Mutating an antibody Fv against an HTH hxlR-type domain-containing protein

Target, HTH hxlR-type domain-containing protein: MGIKKFLQSYYVETLLFLHRVEKTRHRDIAIRIASRGTLTNVLNSLLQEGLIAREIEVNAKPIRSYYSITDRGRTVAEKLNEIKYIMIEQSSRFQSQEQVGD

Starting Fv, heavy chain (HC) and light chain (LC), each numbered sequentially: VH: EVQLQESGPSLVKPSQTLSLTCSVTGVSIEYKLPNWIRKFPGNKFEYMGYILFSGDASYNPSLKSRISFTRDTSKNQFYLKLNSVTTEDTATYYCAIKKGKIWGAGTTVTVSS VL: DVVMTQSPVSLPVSLGDQASISCRSSQSLYKPYDGNQLHWFLQKPGQSPKLLIYKASNRASGVPDRFSGSGSGTDFTFKISRVEAEDLGVYFCFQSYSTPYTFGGGTKLEIK

Computed backbone of the complex, before any changes:
């Protein structure tokens, strides 16, 4: 298994997606990650690691769950992006992503 | 440099629909989380809601039956519609991104006959 | 809805004084691994709001170190160590813990 394939795991992909979009619904993540069963396990693991947070909008019908990246998750995502860039792009220029401020 | 600017009517009659545009320069709104906030006379702010990357929106329940948000990433704009306005909707309306780090200048809307 | 109670409503000061503003929430704003979802804004006359402090105690970029925030859970304090003329305006606390997000009633910082 190549380094590039390892870095495209559902855990890393989900965390990096939430780093980019700040907050989104479960179904928006599901569109980008394979099956709902796999996604449920990924989200629960990321929640348990404290890398993402869940917010529930109880006034929505049906009730909506939103996911956002935490401060801890942002730190991990930034390091993963650095690692991903180094391991995949040997000859490419260093590309900066937009910095997320608060 | 990132800038936001609200635009729309300054005067709207009761029962009409208020339509506002937020124009964004300096950054793409594609992956941002746009917000709408309003400030009533007397320094009282109300958070109106936000629109997700996907186009889905979360609204303040006090406005949910009357409000809608949309966006157009090709124009780098996002929009507010508030139906059936009353004089109680008179406020300064702001758009914001980056978790309130960047606000528009605000536009004052008066609802009066 | 999370109720944000801010005091005082008006805070007259002399330039160079310390200023202290209180904000209390009707429920805890703490999220594990993400901090307190409590933020402070300043709105100067004729301007849009400016973020000063995020997540209770972190200064936003470009905000002078005379501004500080503290507190956790339900009780939060904003301080200015030495008030300058440019600091005058209305200060608001804001919670992003749960929807609908809510603001405090504001504290007007003004010259005695």
């Amino acid at each position: 298994m190549g380094i590039k394939k390892f870095l495209q795991s559902y855990y890393v992909e989900t965390l990096l997606f939430l780093h980019r979009v700040e907050k989104t619904r479960h179904r928006d993540i599901a569109i980008r990650i394979a099956s709902r069963g796999t996604l449920t396990n990924v989200l629960n693991s990321l929640l348990q690691e404290g890398l993402i947070a869940r917010e529930i909008e109880v006034n929505a019908k049906p009730i909506r769950s939103y996911y956002s990246i935490t401060d801890r998750g942002r730190t991990v995502a930034e390091k993963l992006n650095e690692i991903k860039y180094i391991m995949i792009e040997q000859s490419s220029r260093f590309q900066s992503q937009e910095q997320v401020g608060d | 440099e990132v800038q936001l600017q609200e635009s729309g009517p300054s005067l709207v009659k009761p029962s009409q629909t208020l339509s506002l545009t937020c124009s964004v320069t300096g950054v793409s709104i594609e992956y941002k989380l746009p917000n709408w906030i309003r400030k009533f006379p007397g320094n009282k702010f109300e958070y109106m809601g936000y629109i997700l990357f996907s186009g889905d929106a979360s609204y303040n329940p006090s406005l949910k039956s009357r409000i809608s948000f949309t966006r157009d990433t090709s124009k780098n704009q996002f929009y507010l519609k508030l139906n059936s306005v009353t004089t109680e909707d008179t406020a300064t309306y702001y758009c914001a991104i980056k978790k309130g780090k960047i606000w528009g200048a605000g536009t004052t809307v008066t609802v009066s006959s | 809805d999370v109720v944000m109670t801010q005091s005082p409503v008006s805070l007259p000061v002399s330039l160079g004084d310390q200023a202290s503003i209180s904000c209390r929430s009707s429920q805890s704003l703490y999220k594990p691994y993400d901090g307190n979802q409590l933020h402070w804004f300043l709105q100067k006359p004729g301007q849009s709001p400016k973020l000063l402090i995020y997540k209770a105690s972190n200064r936003a970029s470009g905000v002078p170190d005379r501004f500080s925030g503290s507190g956790s859970g339900t009780d939060f304090t904003f301080k200015i160590s030495r008030v300058e003329a440019e600091d005058l305006g209305v200060y608001f606390c804001f919670q992003s813990y749960s929807t609908p997000y809510t603001f405090g009633g504001g504290t007007k910082l003004e010259i005695k």

Nothing was tested at the bench, so all structures and effects on binding here are a model's predictions.

1. HC Asp56Glu, LC Tyr54Lys and LC Thr99His underperformed the starting baseline in silico. HC Asp56, in CDR-H2, had formed salt bridges with target Arg25 and Arg27. LC Tyr54, in the framework, had no steady contact, and LC Thr99 in CDR-L3 only grazed the target. Glutamate keeps the charge but reaches further, which may have spoiled the fit, though no reliable pose emerged to check this.

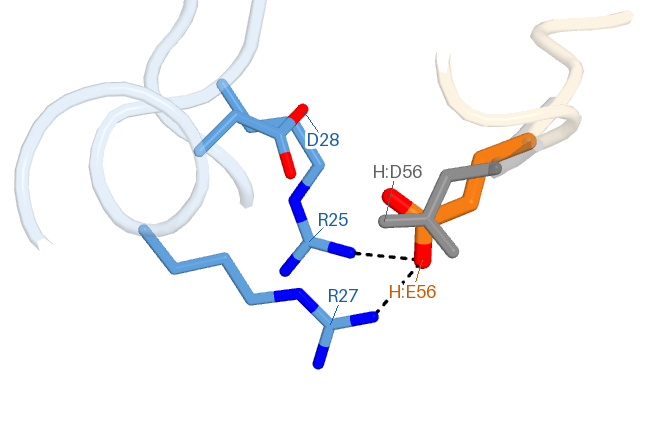
HC Asp56Glu near target Arg25, Arg27 and Asp28, with the old side chain gray, the new one orange and target residues blue. Only one of the repeated predictions is pictured each time, with dashes for its possible hydrogen bonds; the text follows the consensus of the predictions, so the two can differ.

2. With HC Lys32Pro, HC Lys98Arg and LC Thr99Glu, the variant also underperformed. Neither new HC residue touched the target steadily, while LC Glu99 put a negative charge beside target Glu55. The pose shifted, and HC Tyr50 and Leu52 lost packing along target Lys23 to Arg25. Charge repulsion or a proline-distorted CDR-H1 could have been responsible.

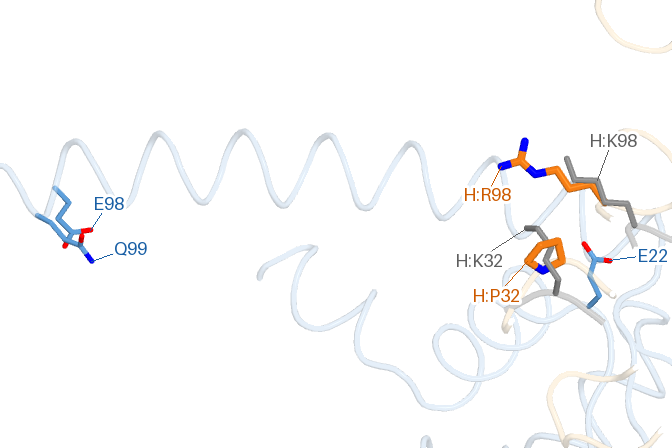
HC Lys98Arg and Lys32Pro, with target Glu22, Glu98 and Gln99.

3. HC Lys32Tyr, HC Asp56Phe and LC Asp34Tyr underperformed by a wide margin, and the complex could not be placed with confidence. Phenylalanine at HC 56 could not replace the salt bridges to the target's arginines. In CDR-L1, LC Asp34 had rested on target Thr70 and hydrogen-bonded to the Asp71 backbone, a spot where tyrosine may have been too bulky.

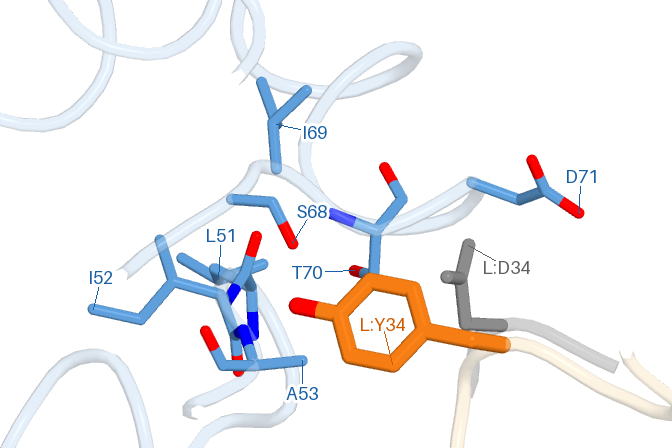
LC Asp34Tyr overlaid on the baseline pose, near target Ile69, Thr70 and Asp71.

4. Combining HC Lys101Tyr, LC Tyr33Ile and LC Asp34Asn gave a variant that badly underperformed. LC Tyr33 had lain against target Gly50 and Arg72, its backbone hydrogen-bonded to that of Asp71, whereas HC Lys101 had no steady partner. Replacing that flat ring with a branched side chain was a plausible cause, but without a dependable pose the mutations could not be separated.

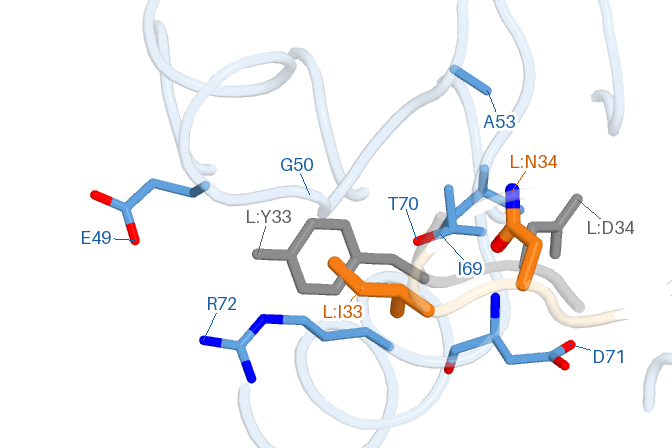
LC Tyr33Ile and Asp34Asn overlaid on the baseline pose, near target Gly50, Thr70, Asp71 and Arg72.

5. HC Leu33Thr, Leu52Lys and Lys99Tyr heavily underperformed, leaving no trustworthy pose. HC Leu52 had packed against target Lys23, Thr24, Arg25 and Tyr66, so lysine would have brought positive charge into an already basic patch. That may have outweighed any relief from removing HC Lys99, in CDR-H3, from beside target Arg74.

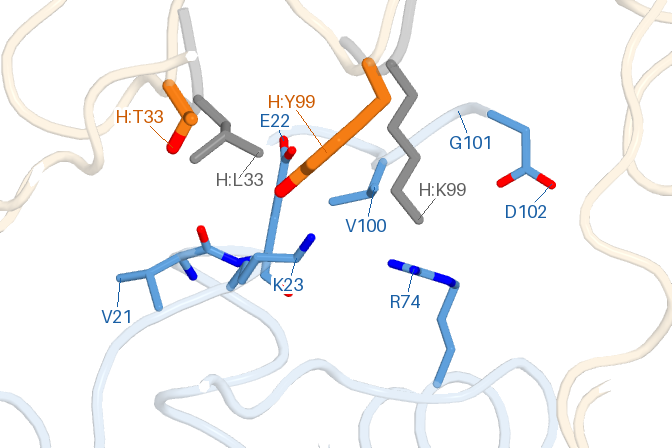
HC Lys99Tyr and Leu33Thr overlaid on the baseline pose, near target Glu22, Lys23 and Arg74.

6. HC Lys32Glu, Pro34Val and Lys99Arg outperformed the baseline by a wide margin in silico. HC Arg99 packed on target Glu22 and Arg74, where lysine had offered only a nearby like charge. Arginine's flat guanidinium group can stack even against another arginine, which may have offset the repulsion. As the pose shifted, HC Leu33 settled onto target Glu22 and HC Tyr50 hydrogen-bonded to Lys23 and Glu57. In exchange, HC Leu52 left target Thr24 and Arg25, and HC Ser54 lost its hydrogen bond to Asp28. HC 32 and 34 had no steady target contact before or after, but could have reshaped CDR-H1, so the credit stayed shared. All three mutations entered the baseline.

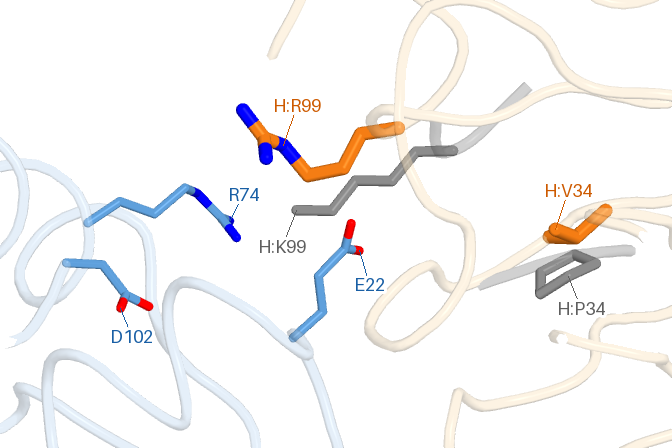
HC Lys99Arg and Pro34Val, with target Glu22, Arg74 and Asp102.

7. Against this new baseline, HC Tyr31Phe, Leu33Arg and Ser54Phe strongly underperformed. HC Tyr31 had covered target Phe17, Arg20 and Val21, and phenylalanine kept the ring. The more drastic changes were arginine at HC 33, near target Glu22 but also Lys23, and a large hydrophobe at HC 54 beside target Asp28. Crowding was possible at either site, though the pose was too uncertain to tell.

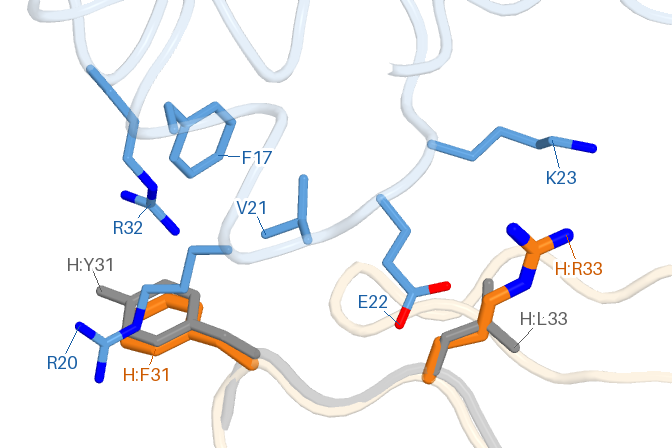
HC Tyr31Phe and Leu33Arg overlaid on the baseline pose, near target Phe17, Arg20, Val21, Glu22 and Lys23.

8. The variant with HC Ser54Asp, HC Arg99Lys and LC Thr99Leu underperformed severely and had no convincing pose. Each mutation had a likely cost. Aspartate at HC 54 would have faced the like charge of target Asp28, and HC 99 reverted to a residue that had not packed on Glu22 or Arg74. Leucine could not make the hydrogen bonds that LC Thr99 by now formed with target Glu57 and Asn59.

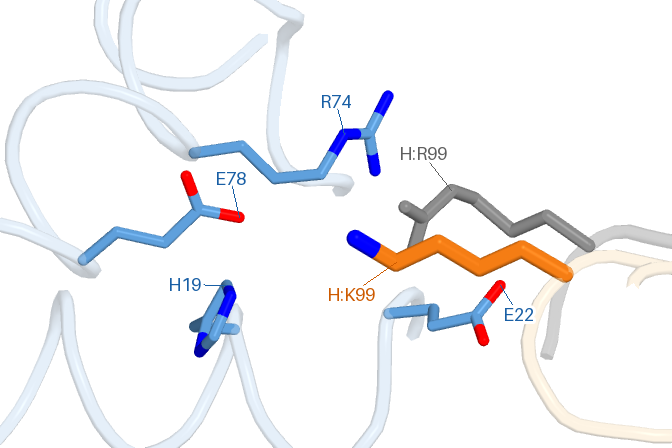
HC Arg99Lys overlaid on the baseline pose, near target Glu22, Arg74 and Glu78.

9. LC Lys31Asn, Tyr33Arg and Thr99Ala together underperformed. LC 31 lost a salt bridge to target Glu55, and LC Ala99 had no hydroxyl for Glu57 and Asn59. LC Arg33 still touched target Gly50 and reached Leu47 and Ala53, but gave up the packing and backbone hydrogen bond at Arg72. HC Tyr50 also let go of target Glu57, and HC Asp56 of Tyr66. New bonds to target Lys23, Arg27 and Arg64 apparently did not compensate.

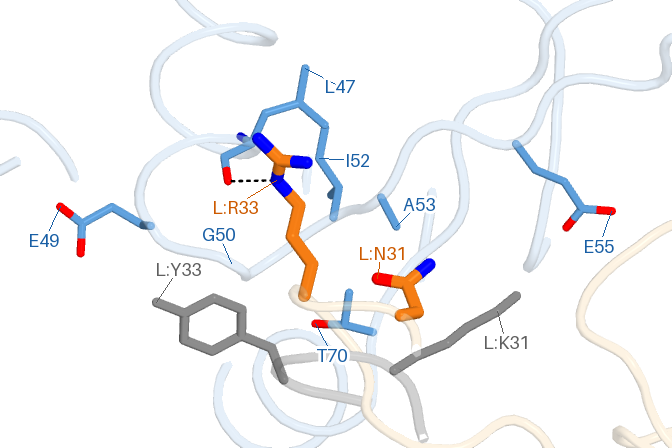
LC Tyr33Arg and Lys31Asn, near target Leu47, Gly50, Ala53 and Glu55.

10. HC Phe53Thr, HC Ser54Val and LC Tyr33Thr underperformed the baseline by a long way. HC Phe53 had spanned target Phe17, Val21, Thr24 and Asp28, whereas threonine reached only Val21. LC Thr33 merely brushed target Thr70 to Arg72. HC Val54 gained packing on target Arg25 and Asp28, and HC Asp56 a salt bridge to Arg64, but losing the broad surfaces of both rings probably mattered more.

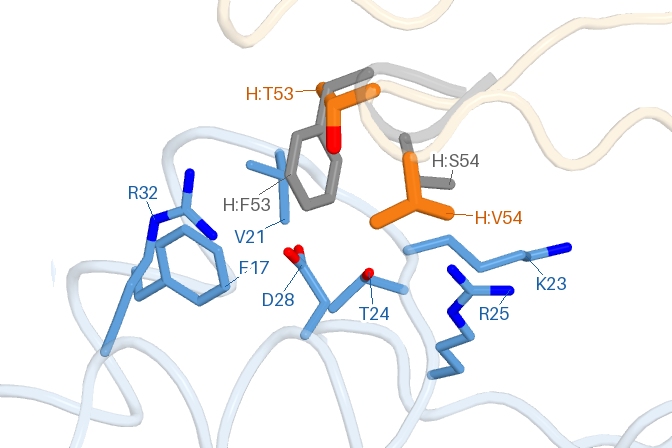
HC Phe53Thr and Ser54Val, near target Phe17, Val21, Thr24, Arg25 and Asp28.

11. HC Ser54Asn, LC Asp34Asn and LC Lys55Thr outperformed the baseline in silico. HC Asn54 hydrogen-bonded to target Asp28, which serine had only skimmed. LC Asn34 kept the contacts with target Thr70 and the Asp71 backbone without carrying a negative charge, suggesting it had not been the main problem in variant 4. In CDR-L2, LC Thr55 exchanged a like-charge approach to target Arg74 for a hydrogen bond to Asp71. Elsewhere, HC Asp56 moved away from target Asp28 and paired with Arg64, while LC Lys31 lost its salt bridge to Glu55. Neutral polar groups seemed to suit this mixed-charge surface, though no mutation was tested alone. The set was carried forward.

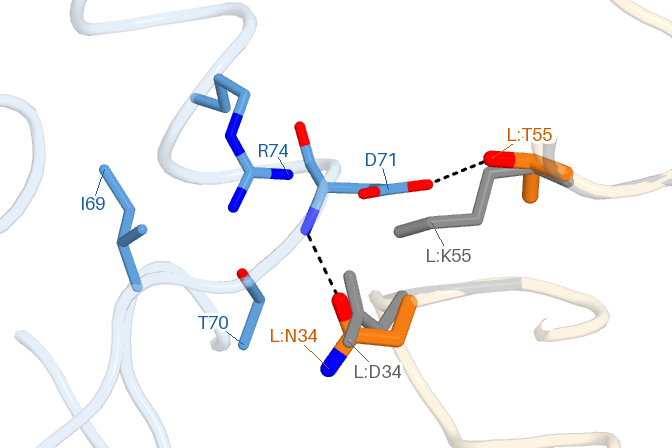
LC Asp34Asn and Lys55Thr, near target Thr70, Asp71 and Arg74.

12. A variant carrying HC Leu52Asp, HC Asp56Tyr and LC Tyr33Thr greatly underperformed, with no credible pose. HC Leu52 had packed on target Lys23 and Tyr66. Since variants with either charge there fared badly, the site may have needed a nonpolar side chain. HC Asp56 had bridged target Arg25 and Arg64 and hydrogen-bonded to Tyr66, a charged network that tyrosine could not reproduce. The LC 33 ring was also gone again.

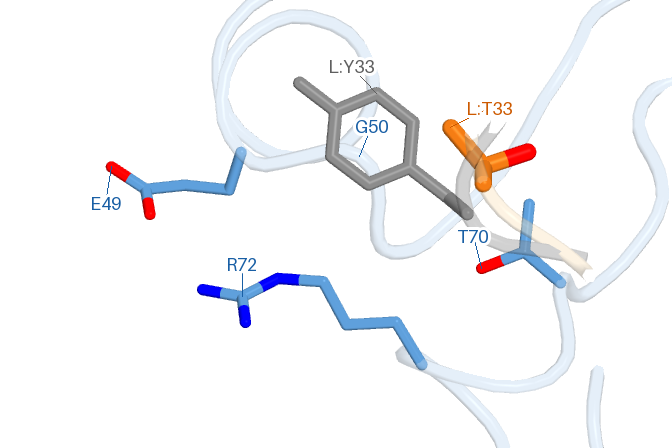
LC Tyr33Thr overlaid on the baseline pose, near target Gly50, Thr70 and Arg72.

13. HC Asn54Thr, HC Arg99Gly and LC Thr99Ser fell far short, underperforming the baseline. HC Thr54 hardly reached target Asp28. HC Gly99 made a backbone hydrogen bond to target Glu22, but lost arginine's packing and the salt bridge it had by then formed with Asp71. LC Ser99 bonded to target Glu55 instead of Glu57 and Asn59. The pose shifted, gaining some contacts but pulling HC Tyr31 off target Phe17 and HC Tyr50 off Glu57. Removing the like charge beside target Arg74 was evidently not enough.

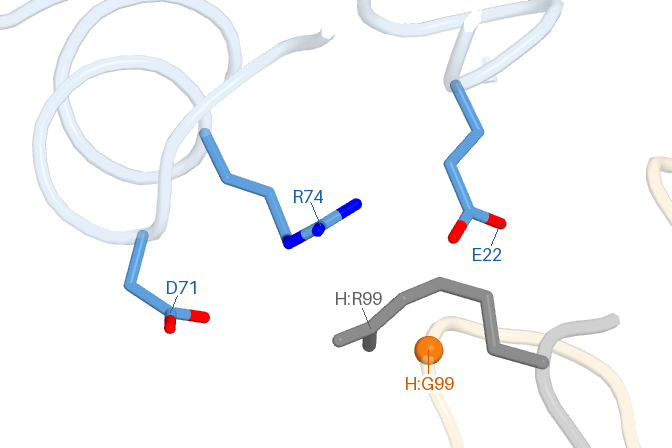
HC Arg99Gly, near target Glu22, Asp71 and Arg74.

14. With HC Tyr50Lys, HC Phe53Glu and LC Tyr33His, the variant underperformed sharply and its placement was unreliable. Lysine at HC 50 might have paired with target Glu57, but would also have faced Lys23. Glutamate at HC 53 would have put charge against target Phe17 and Val21, close to Asp28. Histidine kept a ring at LC 33, though a smaller and more polar one.

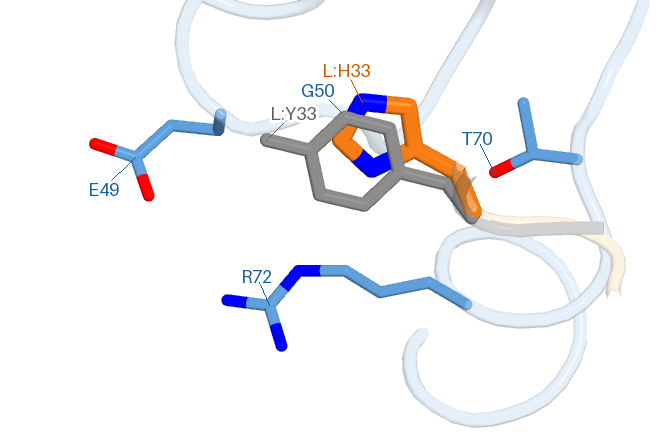
LC Tyr33His overlaid on the baseline pose, near target Gly50, Thr70 and Arg72.

15. HC Asn54Arg, HC Ser58Thr and LC Pro100Leu underperformed by a large margin. HC Arg54 did form a salt bridge with target Asp28. However, HC Thr58 lost serine's hydrogen bond to target Glu57, HC Tyr50 came away from Lys23 and Glu57, and HC Tyr31 left Phe17. LC Leu100 had no steady contact. The bulkier residues may have pushed CDR-H2 out of position, at a cost the new ion pair could not repay.

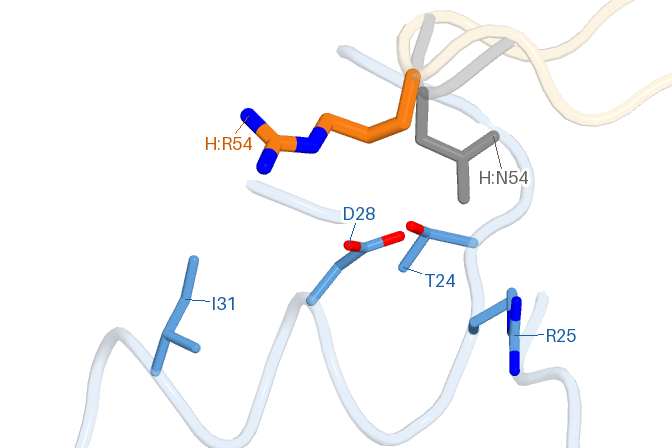
HC Asn54Arg, near target Thr24, Arg25, Asp28 and Ile31.

The best design was variant 11, which carried HC Lys32Glu, Pro34Val, Ser54Asn and Lys99Arg, plus LC Asp34Asn and Lys55Thr. It far outperformed the start in silico and had a confidently predicted interface.

Final sequence: VH: EVQLQESGPSLVKPSQTLSLTCSVTGVSIEYELVNWIRKFPGNKFEYMGYILFNGDASYNPSLKSRISFTRDTSKNQFYLKLNSVTTEDTATYYCAIKRGKIWGAGTTVTVSS VL: DVVMTQSPVSLPVSLGDQASISCRSSQSLYKPYNGNQLHWFLQKPGQSPKLLIYTASNRASGVPDRFSGSGSGTDFTFKISRVEAEDLGVYFCFQSYSTPYTFGGGTKLEIK

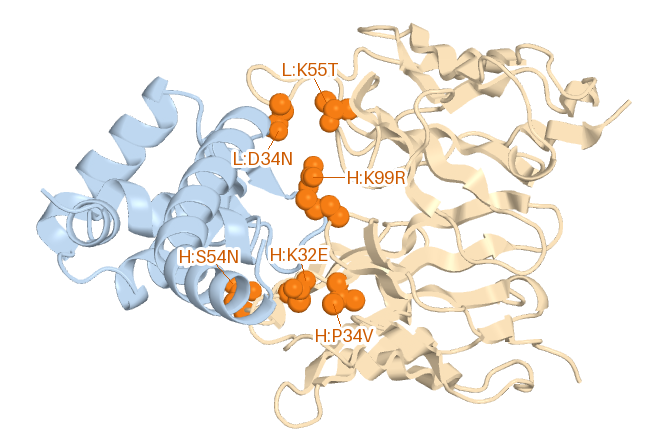
The final complex, with the target pale blue, the Fv pale orange and side chains that differ from the start as orange spheres.

Since mutations always came in groups, the preferences at each position were inferences. The predictions favored aromatic rings at HC 31 and 53 over target Phe17 and Val21, and tyrosine at LC 33 against Gly50 and Arg72. They also favored HC Tyr50 and Leu52 around target Lys23, and HC Leu33 on Glu22.

Among charged residues, they favored HC Asp56 between target Arg25 and Arg64, and HC Arg99 against Glu22, Asp71 and Arg74. Other sites were best served by compact, neutral hydrogen bonders: HC Asn54 for target Asp28, HC Ser58 and LC Thr99 around Glu57 and Asn59, and LC Asn34 and Thr55 at Asp71. The changes to avoid, by these predictions, were shrinking the rings, putting charge at HC 50, 52 or 53, replacing HC Asp56 or Arg99, and crowding the small polar sites.